# Designing a minibinder against a REP-associated tyrosine transposase

A protein that binds along an exposed β-strand has two chemical problems to solve at once. Its backbone must supply hydrogen-bond partners for the strand, and its side chains must suit the greasy and charged groups on either side. The target here, a REP-associated tyrosine transposase from Gammaproteobacteria, presented such a strand, flanked by the rest of its sheet and by a helix.

Target sequence, possibly one domain of the protein: MQYRRNYVKGGTYFFTVNLLDRNKSLLVEHIDLLRESIRFVKSQRPFYIDAWVVLPDHLHAVLILPDDDVDYSSRWREIKKRFSKSLPKT

Starting minibinder, 92 residues: MREVRFRVALPIHDYPKAYIELVEVNISLRVFPKRSGDRVKYTFRLYLNDRYVGERTVTRGVDESVSVVFEAGDYRVEFERSPDGTITIYVN

Computed backbone of the complex, before any changes:
């Protein structure tokens, strides 16, 4: 999963996150696993998803991060790791 | 009224499915575009707390704006997409 980011005032961040394999629709097909991965990372390192748009091969998300822990890179890394681990084997 | 605004990298009408969600309040608007030439038939399905609430179907040109409104229980959910790909969601 690759992503781009834009800062918004007040600890709000906008992301575009792409699958490396854009030929697949993994995000939509397994959105329940993606939501579970988000919940896990939130439990370890708090953050909110204000809103998102999930497309088959990429997503756009607005995150709210706490002022004392704005490490979005490690959060997305852990989300990707957990999501990839939870996918069915091919 | 709560507003979320963001720009989609590609027009959603080119995808068979999109999930537009207010994650922290568990509102999911699921969009199923079906394009035929320069016209798109959009099916919008609203889910609240993972339960199906209702559906709206609209047909618009690929360069036209599209919007829908759902009123279910205590919620009013409005979705708008401008031709430039800007998505706006209002929740009350």
């Amino acid at each position: 999963m690759q992503y781009r980011r834009n800062y918004v005032k007040g600890g709000t961040y906008f992301f575009t996150v792409n699958l490396l394999d854009r030929n697949k629709s993994l995000l939509v097909e397994h959105i329940d696993l993606l939501r579970e991965s988000i919940r896990f990372v939130k439990s370890q390192r708090p953050f909110y998803i204000d809103a998102w748009v999930v497309l088959p091969d990429h997503l756009h998300a607005v995150l709210i991060l706490p002022d004392d822990d704005v490490d979005y890179s490690s959060r997305w890394r852990e989300i990707k790791k957990r999501f990839s681990k939870s996918l069915p084997k091919t | 009224m709560r507003e979320v605004r963001f720009r989609v990298a590609l027009p959603i009408h080119d995808y068979p499915k999109a999930y537009i969600e207010l994650v922290e309040v568990n509102i999911s608007l699921r969009v199923f575009p079906k394009r035929s030439g320069d016209r798109v038939k959009y099916t919008f399905r609203l889910y609240l707390n993972d339960r199906y609430v209702g559906e709206r179907t609209v047909t618009r040109g690929v360069d036209e704006s599209v919007s829908v409104v759902f009123e279910a229980g205590d919620y009013r959910v409005e979705f708008e997409r401008s031709p430039d790909g800007t998505i706006t969601i209002y929740v009350n």

All structures and effects were computed, and none was measured by experiment. Each mutant was compared with its parent, the best design at that point. Mutations always refer to the binder.

## The paired strands

Binder Tyr19, in strand 2, lay against target Val28 and Ile31 and shared a backbone hydrogen bond with target Val54. The Tyr19Glu mutant scored far below the parent, and no reliable binding pose emerged. A carboxylate is costly to strip of water, and it probably made a poor substitute for a ring beside two aliphatic side chains.

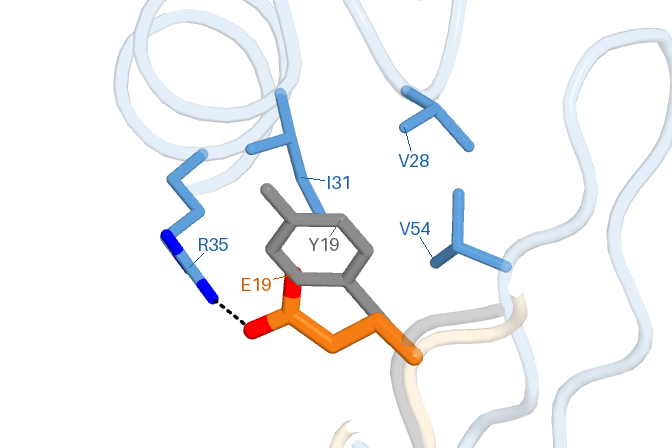
Tyr19Glu near target Val28, Ile31, Arg35 and Val54, with the old side chain in gray, the new one in orange and target residues in blue. Throughout, dashed lines are the polar contacts of just the one model drawn; the text goes by what most predictions agree on, which may be fewer bonds.

Tyr19Leu placed a smaller hydrocarbon side chain against the same patch. Predicted affinity was lower, although the loss was less severe than with glutamate. Leucine kept the backbone bond and packed against target Ile31 and Val54, but no longer reached Val28. Further along, binder Glu24 lost its salt bridge to target Lys42. The two mutants together suggested that position 19 needed both nonpolar surface and reach.

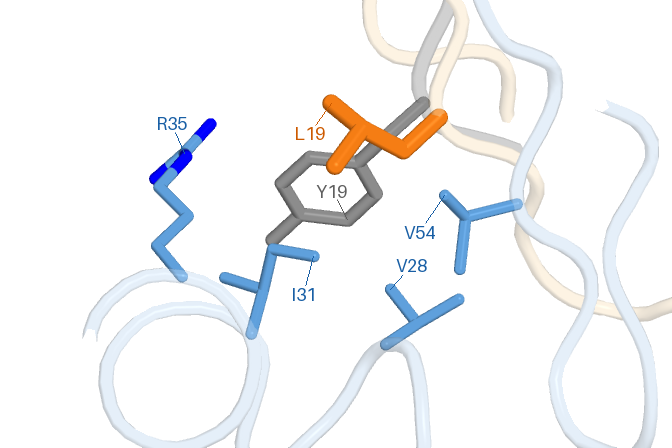
Tyr19Leu with target Val28, Ile31, Arg35 and Val54.

Binder Glu21 formed a salt bridge with target Arg35 and engaged target Trp52 through packing, a backbone hydrogen bond and a second hydrogen bond. Glu21Ile was predicted to bind much more weakly. Only the backbone bond and the packing survived. The pose shifted, pulling binder Arg2, Val4 and Phe6 away from target Asp50, Ala51 and Phe14, respectively, while the binder's own Asp50 paired with target Arg35. The glutamate's polar contacts had probably helped to position the whole binder.

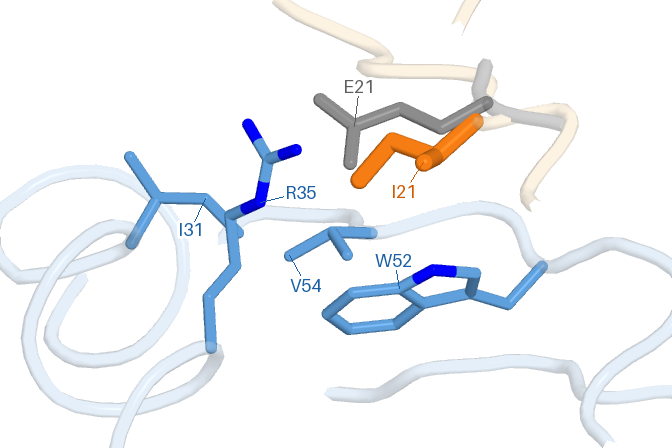
Glu21Ile with target Ile31, Arg35, Trp52 and Val54.

## Strand 1 and the loop contacts

Phe6Asp/Val8Gln/Leu22Val/Glu24Gln altered four binder positions. Phe6 had covered target Phe14, Ala51, Val53 and His60, Val8 had grazed His60, and Leu22 had rested on Ala51. Glu24 had paired with target Lys42, packed against Tyr48 and hydrogen-bonded to the backbone of Ile49. The mutant scored well below the parent. Asp6 only brushed target His60, and Val22 made little contact. Gln8 lay against target Arg4 and Thr16, and Gln24 hydrogen-bonded to target Asp50. Placing a charge on the hydrophobic sheet was a plausible cause, but the four effects could not be separated.

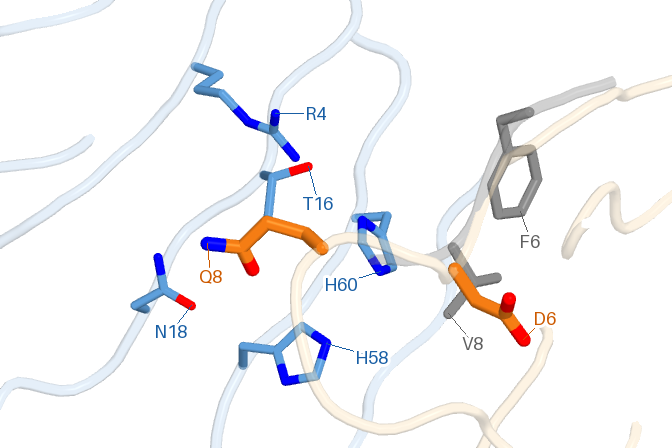
Phe6Asp and Val8Gln near target Arg4, Thr16, Asn18, His58 and His60, with the old binder laid onto the new pose.

Asp50Arg reversed the charge of a binder loop residue that had no persistent target contact in the parent. Predicted affinity was much lower. The arginine found no partner either, and binder Leu22, Val23 and Glu24 each lost a contact. Direct contacts at position 50 did not explain this. However, the aspartate had reached target Arg35 in the Glu21Ile mutant, so a positive charge here may have been repelled.

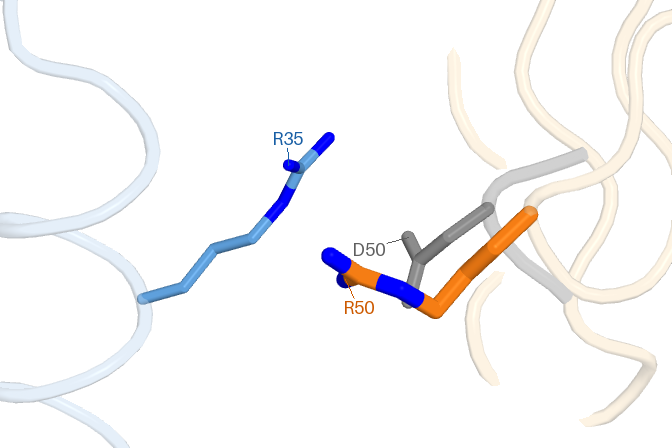
Binder Asp50Arg and target Arg35.

Glu24Pro replaced the binder glutamate that touched target Lys42, Tyr48 and Ile49. This mutant was predicted to bind more weakly. Proline gave up all three contacts and lay against target Asp50, while binder Leu22 left target Ala51. Two hydrogen bonds appeared elsewhere, from binder Tyr15 to target Asp57 and between the backbones of binder Val23 and target Asp50, but apparently did not compensate.

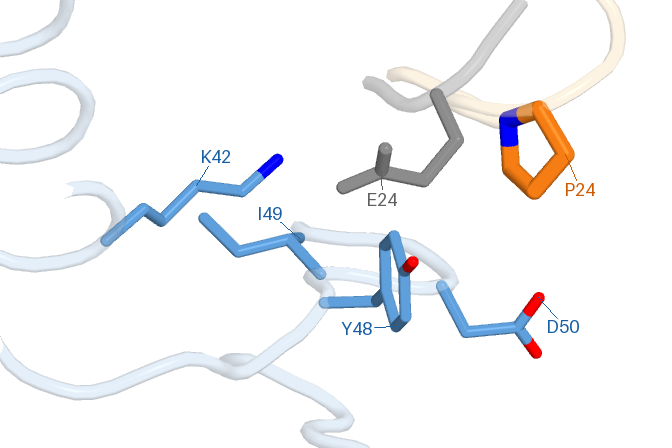
Glu24Pro with target Lys42, Tyr48, Ile49 and Asp50.

In Arg2Leu/Arg7Asn/Glu21Leu/Leu22Phe, the residues replaced were Arg2, which paired with target Asp50; Arg7, which skimmed target Phe14 and His60; Glu21, the partner of target Arg35 and Trp52; and Leu22, which sat on target Ala51. The mutant scored far below the parent and could not be placed on the target with confidence. The loss of two salt bridges may have been responsible, in keeping with Glu21Ile, though no mutation was isolated.

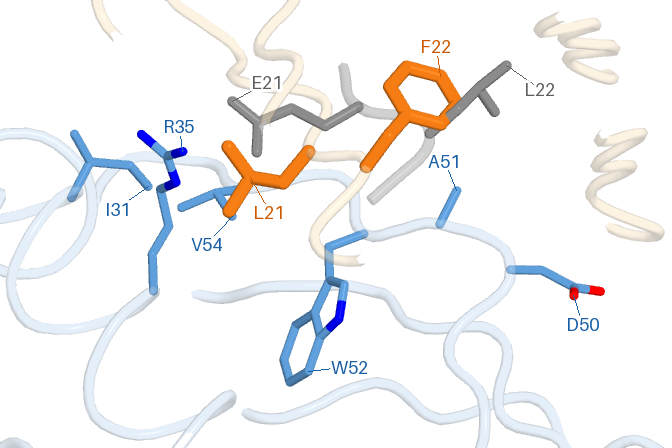
Glu21Leu and Leu22Phe with target Ile31, Arg35, Asp50, Ala51, Trp52 and Val54.

Glu24Tyr offered an aromatic ring in place of the carboxylate that paired with target Lys42. It scored below the parent. Like proline, tyrosine settled against target Asp50 and lost the glutamate's three contacts, despite small gains in packing elsewhere. Two very different side chains had behaved alike, suggesting that the cost in this parent came from removing glutamate.

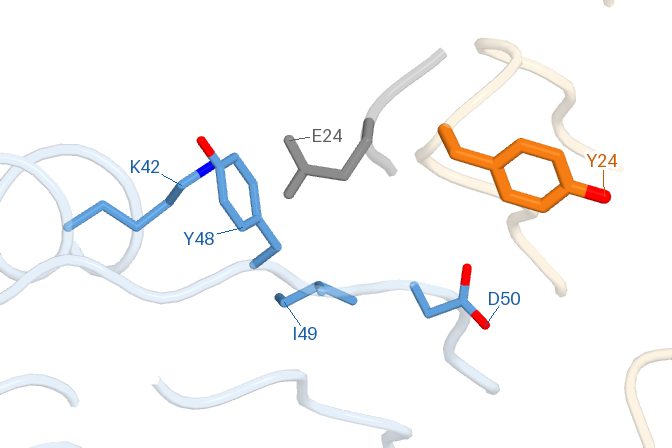
Glu24Tyr with target Lys42, Tyr48, Ile49 and Asp50.

## The face of the sheet and its borders

Phe6Ile exchanged the ring that covered target Phe14, Ala51, Val53 and His60 for a branched aliphatic group. The mutant was predicted to bind more tightly and became the parent. Isoleucine retained all four contacts and added target Trp52. Binder Ile87 now packed against target Val53, and binder Arg7 gained a hydrogen bond to target His60 involving the backbone. Isoleucine favors β-strands, and its compact shape probably let the two surfaces fit more closely while keeping the patch covered.

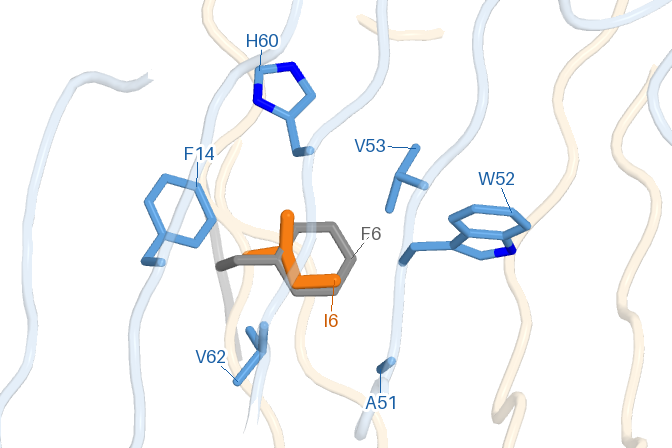
Phe6Ile with target Phe14, Ala51, Trp52, Val53, His60 and Val62.

Val4Gln/Ala9His/Lys17Met/Tyr19Trp was built on this parent. Val4 had packed against target Ala51, Ala9 had lightly touched His60, Lys17 had lain on Val28, and Tyr19 had covered Val28 and Ile31. Predicted affinity was far lower. Met17 and Trp19 preserved their predecessors' contacts, but Gln4 and His9 made no lasting ones. Binder Ile6 and Arg7 lost their contacts with target His60, and binder Leu22 left target Ala51. Uncovering Ala51 may have mattered, but the decline could not be assigned to one mutation.

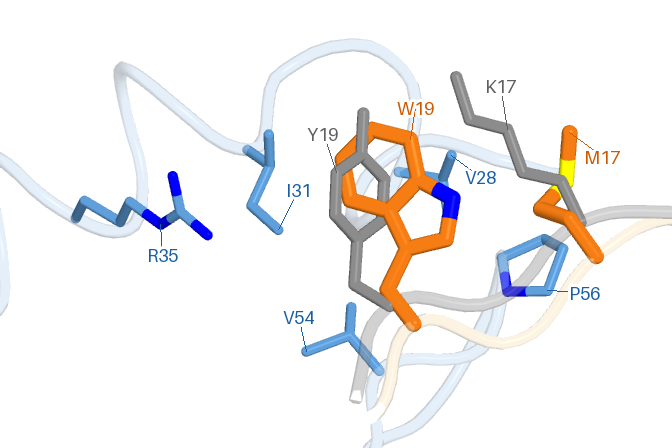
Tyr19Trp and Lys17Met with target Val28, Ile31, Arg35, Val54 and Pro56.

Val4Tyr/Lys17Ser/Val23Pro/Lys41Arg again changed the binder residues on target Ala51 and Val28. It also replaced Val23, which packed against target Ile49 and Trp52, and Lys41, which had no stable contact. This mutant scored above the parent and replaced it, carrying Ile6 forward. Tyr4 spanned target Asp50 and Ala51, and Pro23 kept the valine's contacts. Ser17 touched the target only lightly, and Arg41 had no steady partner.

The unchanged binder Tyr19 left target Val28, packed against Arg35 and Trp52, and hydrogen-bonded to Arg35. Meanwhile, binder Glu24 lost its salt bridge and binder Arg7 its hydrogen bond, so neither was indispensable. Broader coverage by Tyr4 and a loop stiffened by proline were reasonable explanations, but the gain belonged to the four mutations as a set.

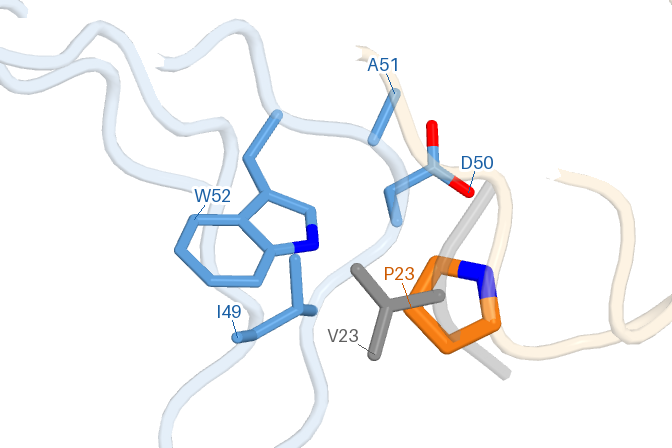
Val23Pro with target Ile49, Asp50, Ala51 and Trp52.

## The Val28 and Leu55 side of the site

Ala18Leu enlarged a binder residue in strand 2 that made only glancing contact with target Val28, Val54 and Leu55. The mutant was predicted to bind more weakly. Leu18 packed against target Leu55, and binder Arg30 gained a salt bridge to target Asp32. However, binder Tyr15 lost target Leu55, Tyr4 lost Ala51 and Ile6 lost Trp52. The added bulk seemed to buy one local contact at the expense of the wider fit.

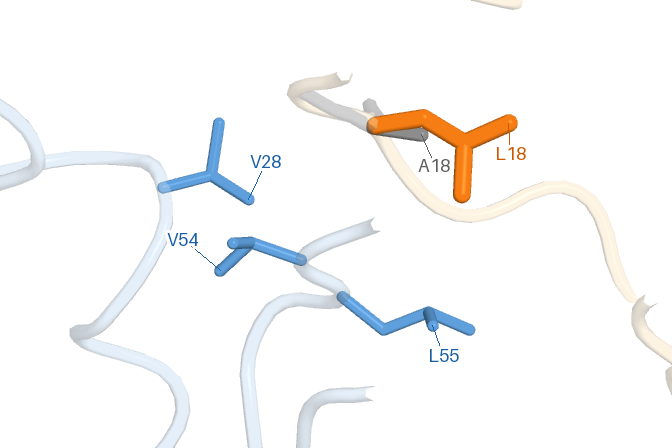
Ala18Leu with target Val28, Val54 and Leu55.

Arg7Met/Ser17Phe/Tyr19Leu/Leu22Val changed two lightly touching binder residues, Arg7 and Ser17, along with Tyr19, now bonded to target Arg35, and Leu22 on target Ala51. Predicted affinity fell below that of the parent. Met7 remained marginal, Phe17 reached target Val28, and Val22 scarcely met Ala51. Leu19 kept target Ile31 and Val54 but lost Arg35 and Trp52. A salt bridge that binder Asp50 made with target Arg35 in this parent also disappeared. The result agreed with the single Tyr19Leu mutant, although the other mutations could have contributed.

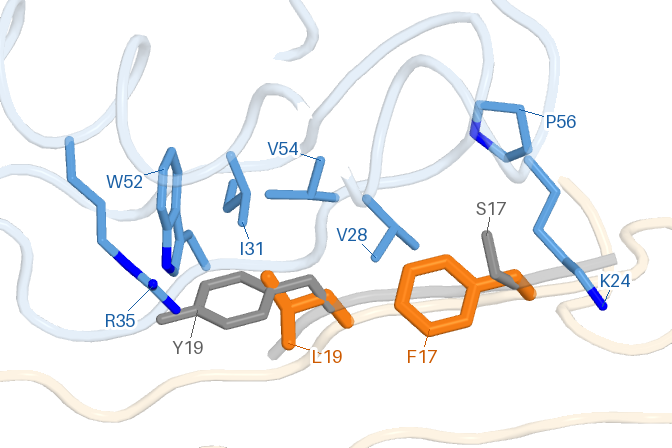
Tyr19Leu and Ser17Phe with target Lys24, Val28, Ile31, Arg35, Trp52, Val54 and Pro56.

Leu10Ala shortened a binder loop residue that just brushed target His58. Predicted affinity was essentially unchanged, and the parent was retained. Alanine made no steady contact, which suggested that the leucine had contributed little.

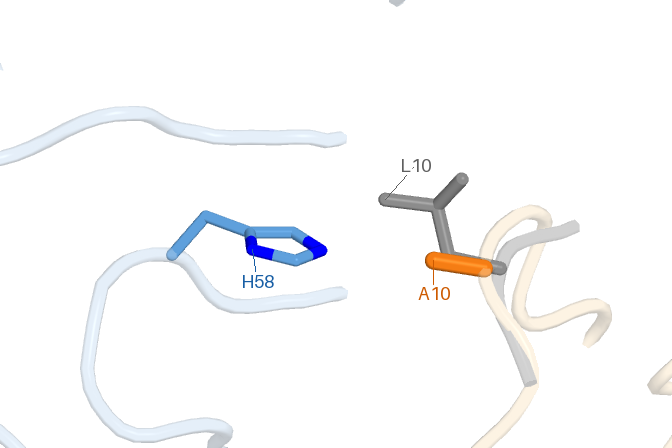
Leu10Ala and target His58.

## The helix contact and the inner sheet

Pro11Asn/Tyr19Phe/Ser82Phe/Asn92Arg removed the hydroxyl from Tyr19, a partner of target Arg35, and changed three binder residues with no regular target contact. The mutant scored far below the parent. Phe19 kept the backbone bond and packed against target Val28 and Ile31, but lost Arg35 and Trp52. Binder Glu21 lost a hydrogen bond to target Trp52, binder Asp50 lost its salt bridge, and binder Arg30 came close to the like charge of target Arg35. The hydroxyl may have organized this polar cluster, although the other three mutations could have acted through the binder's fold.

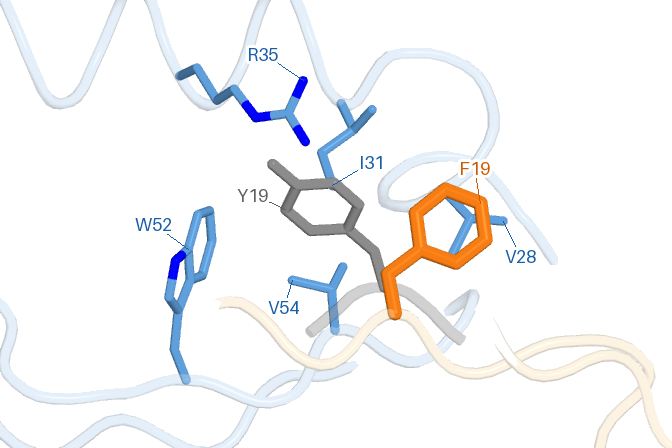
Tyr19Phe with target Val28, Ile31, Arg35, Trp52 and Val54.

Ile6Ala/Ala9Asn/Ser17Asp/Leu22His replaced Ile6, which covered target Phe14, Ala51, Trp52 and Val53, and Leu22, which also lay on Ala51. Binder Ala9 and Ser17 had been only fringe contacts. The mutant was predicted to bind far more weakly, and its pose was uncertain. Withdrawing two hydrophobic side chains from the same face was a likely cause, though neither mutation was tested alone.

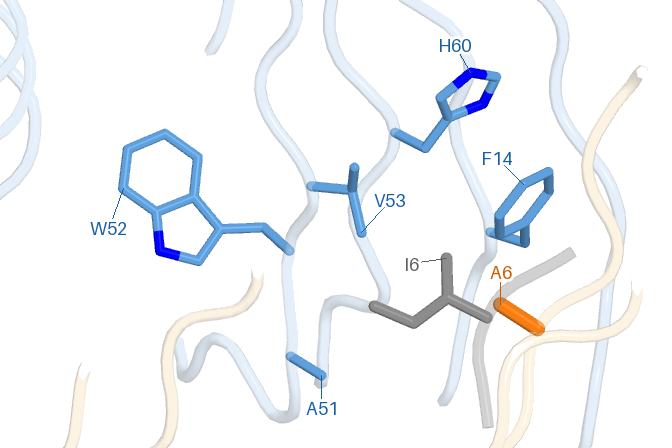
Ile6Ala with target Phe14, Ala51, Trp52, Val53 and His60, the mutant laid onto the parent's pose.

Arg7Tyr changed a binder residue in strand 1 that grazed target Phe14 and His60. It scored about level with the parent, which was kept. Tyrosine touched the same two residues just as lightly, so side-chain identity appeared to matter little here.

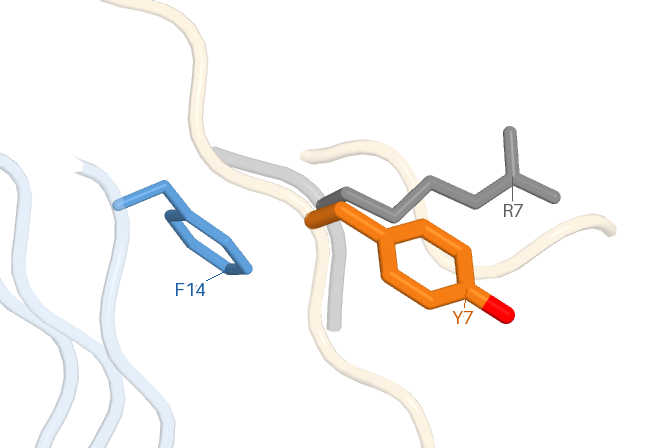
Arg7Tyr and target Phe14.

## What the target wants from a binder

The best design was Val4Tyr/Phe6Ile/Lys17Ser/Val23Pro/Lys41Arg. It scored far above the starting design, and its interface was modelled with confidence.

Final sequence: MREYRIRVALPIHDYPSAYIELPEVNISLRVFPKRSGDRVRYTFRLYLNDRYVGERTVTRGVDESVSVVFEAGDYRVEFERSPDGTITIYVN

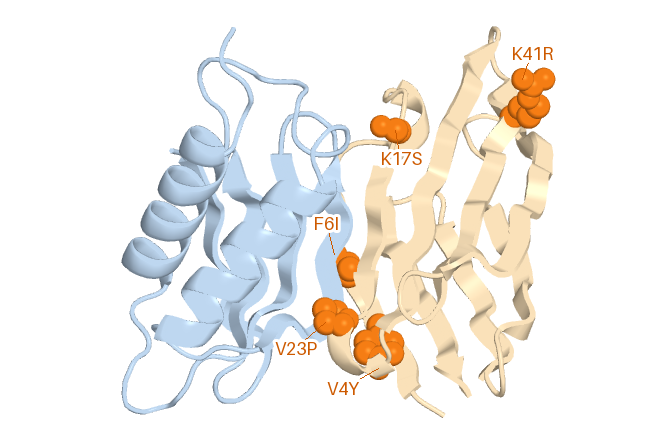
The final complex, with the target in pale blue, the binder in pale orange and the side chains that differ from the start as orange spheres.

The predictions favored a binder strand whose positions 19 and 21 paired with the backbones of target Val54 and Trp52. Tyrosine suited position 19, where it packed against target Ile31 and hydrogen-bonded to Arg35. Glutamate suited position 21, where it engaged both Arg35 and Trp52. Binder Asp50 supplied a second acid for that arginine, and binder Arg2 paired with the target's Asp50.

On the sheet formed by target Phe14, Ala51 and Val53, the predictions favored hydrophobic cover, with isoleucine preferred to phenylalanine at binder position 6. Binder Val8, Ile20, Leu22 and Ile87 completed that cover, while Tyr15 and Pro16 met the target around Pro56. Binder Tyr4 and Pro23 were supported only as part of a combination. Glu24 was preferred in the starting design, but ended near the like charge of target Asp50, leaving its final value uncertain. Positions 7 and 10 tolerated the single substitutions tried.

The predictions disfavored added bulk at binder position 18, an acid or a shorter side chain at 19, loss of the carboxylate at 21 and a positive charge at 50. Combinations that put polar or very small residues against the hydrophobic sheet also fared poorly.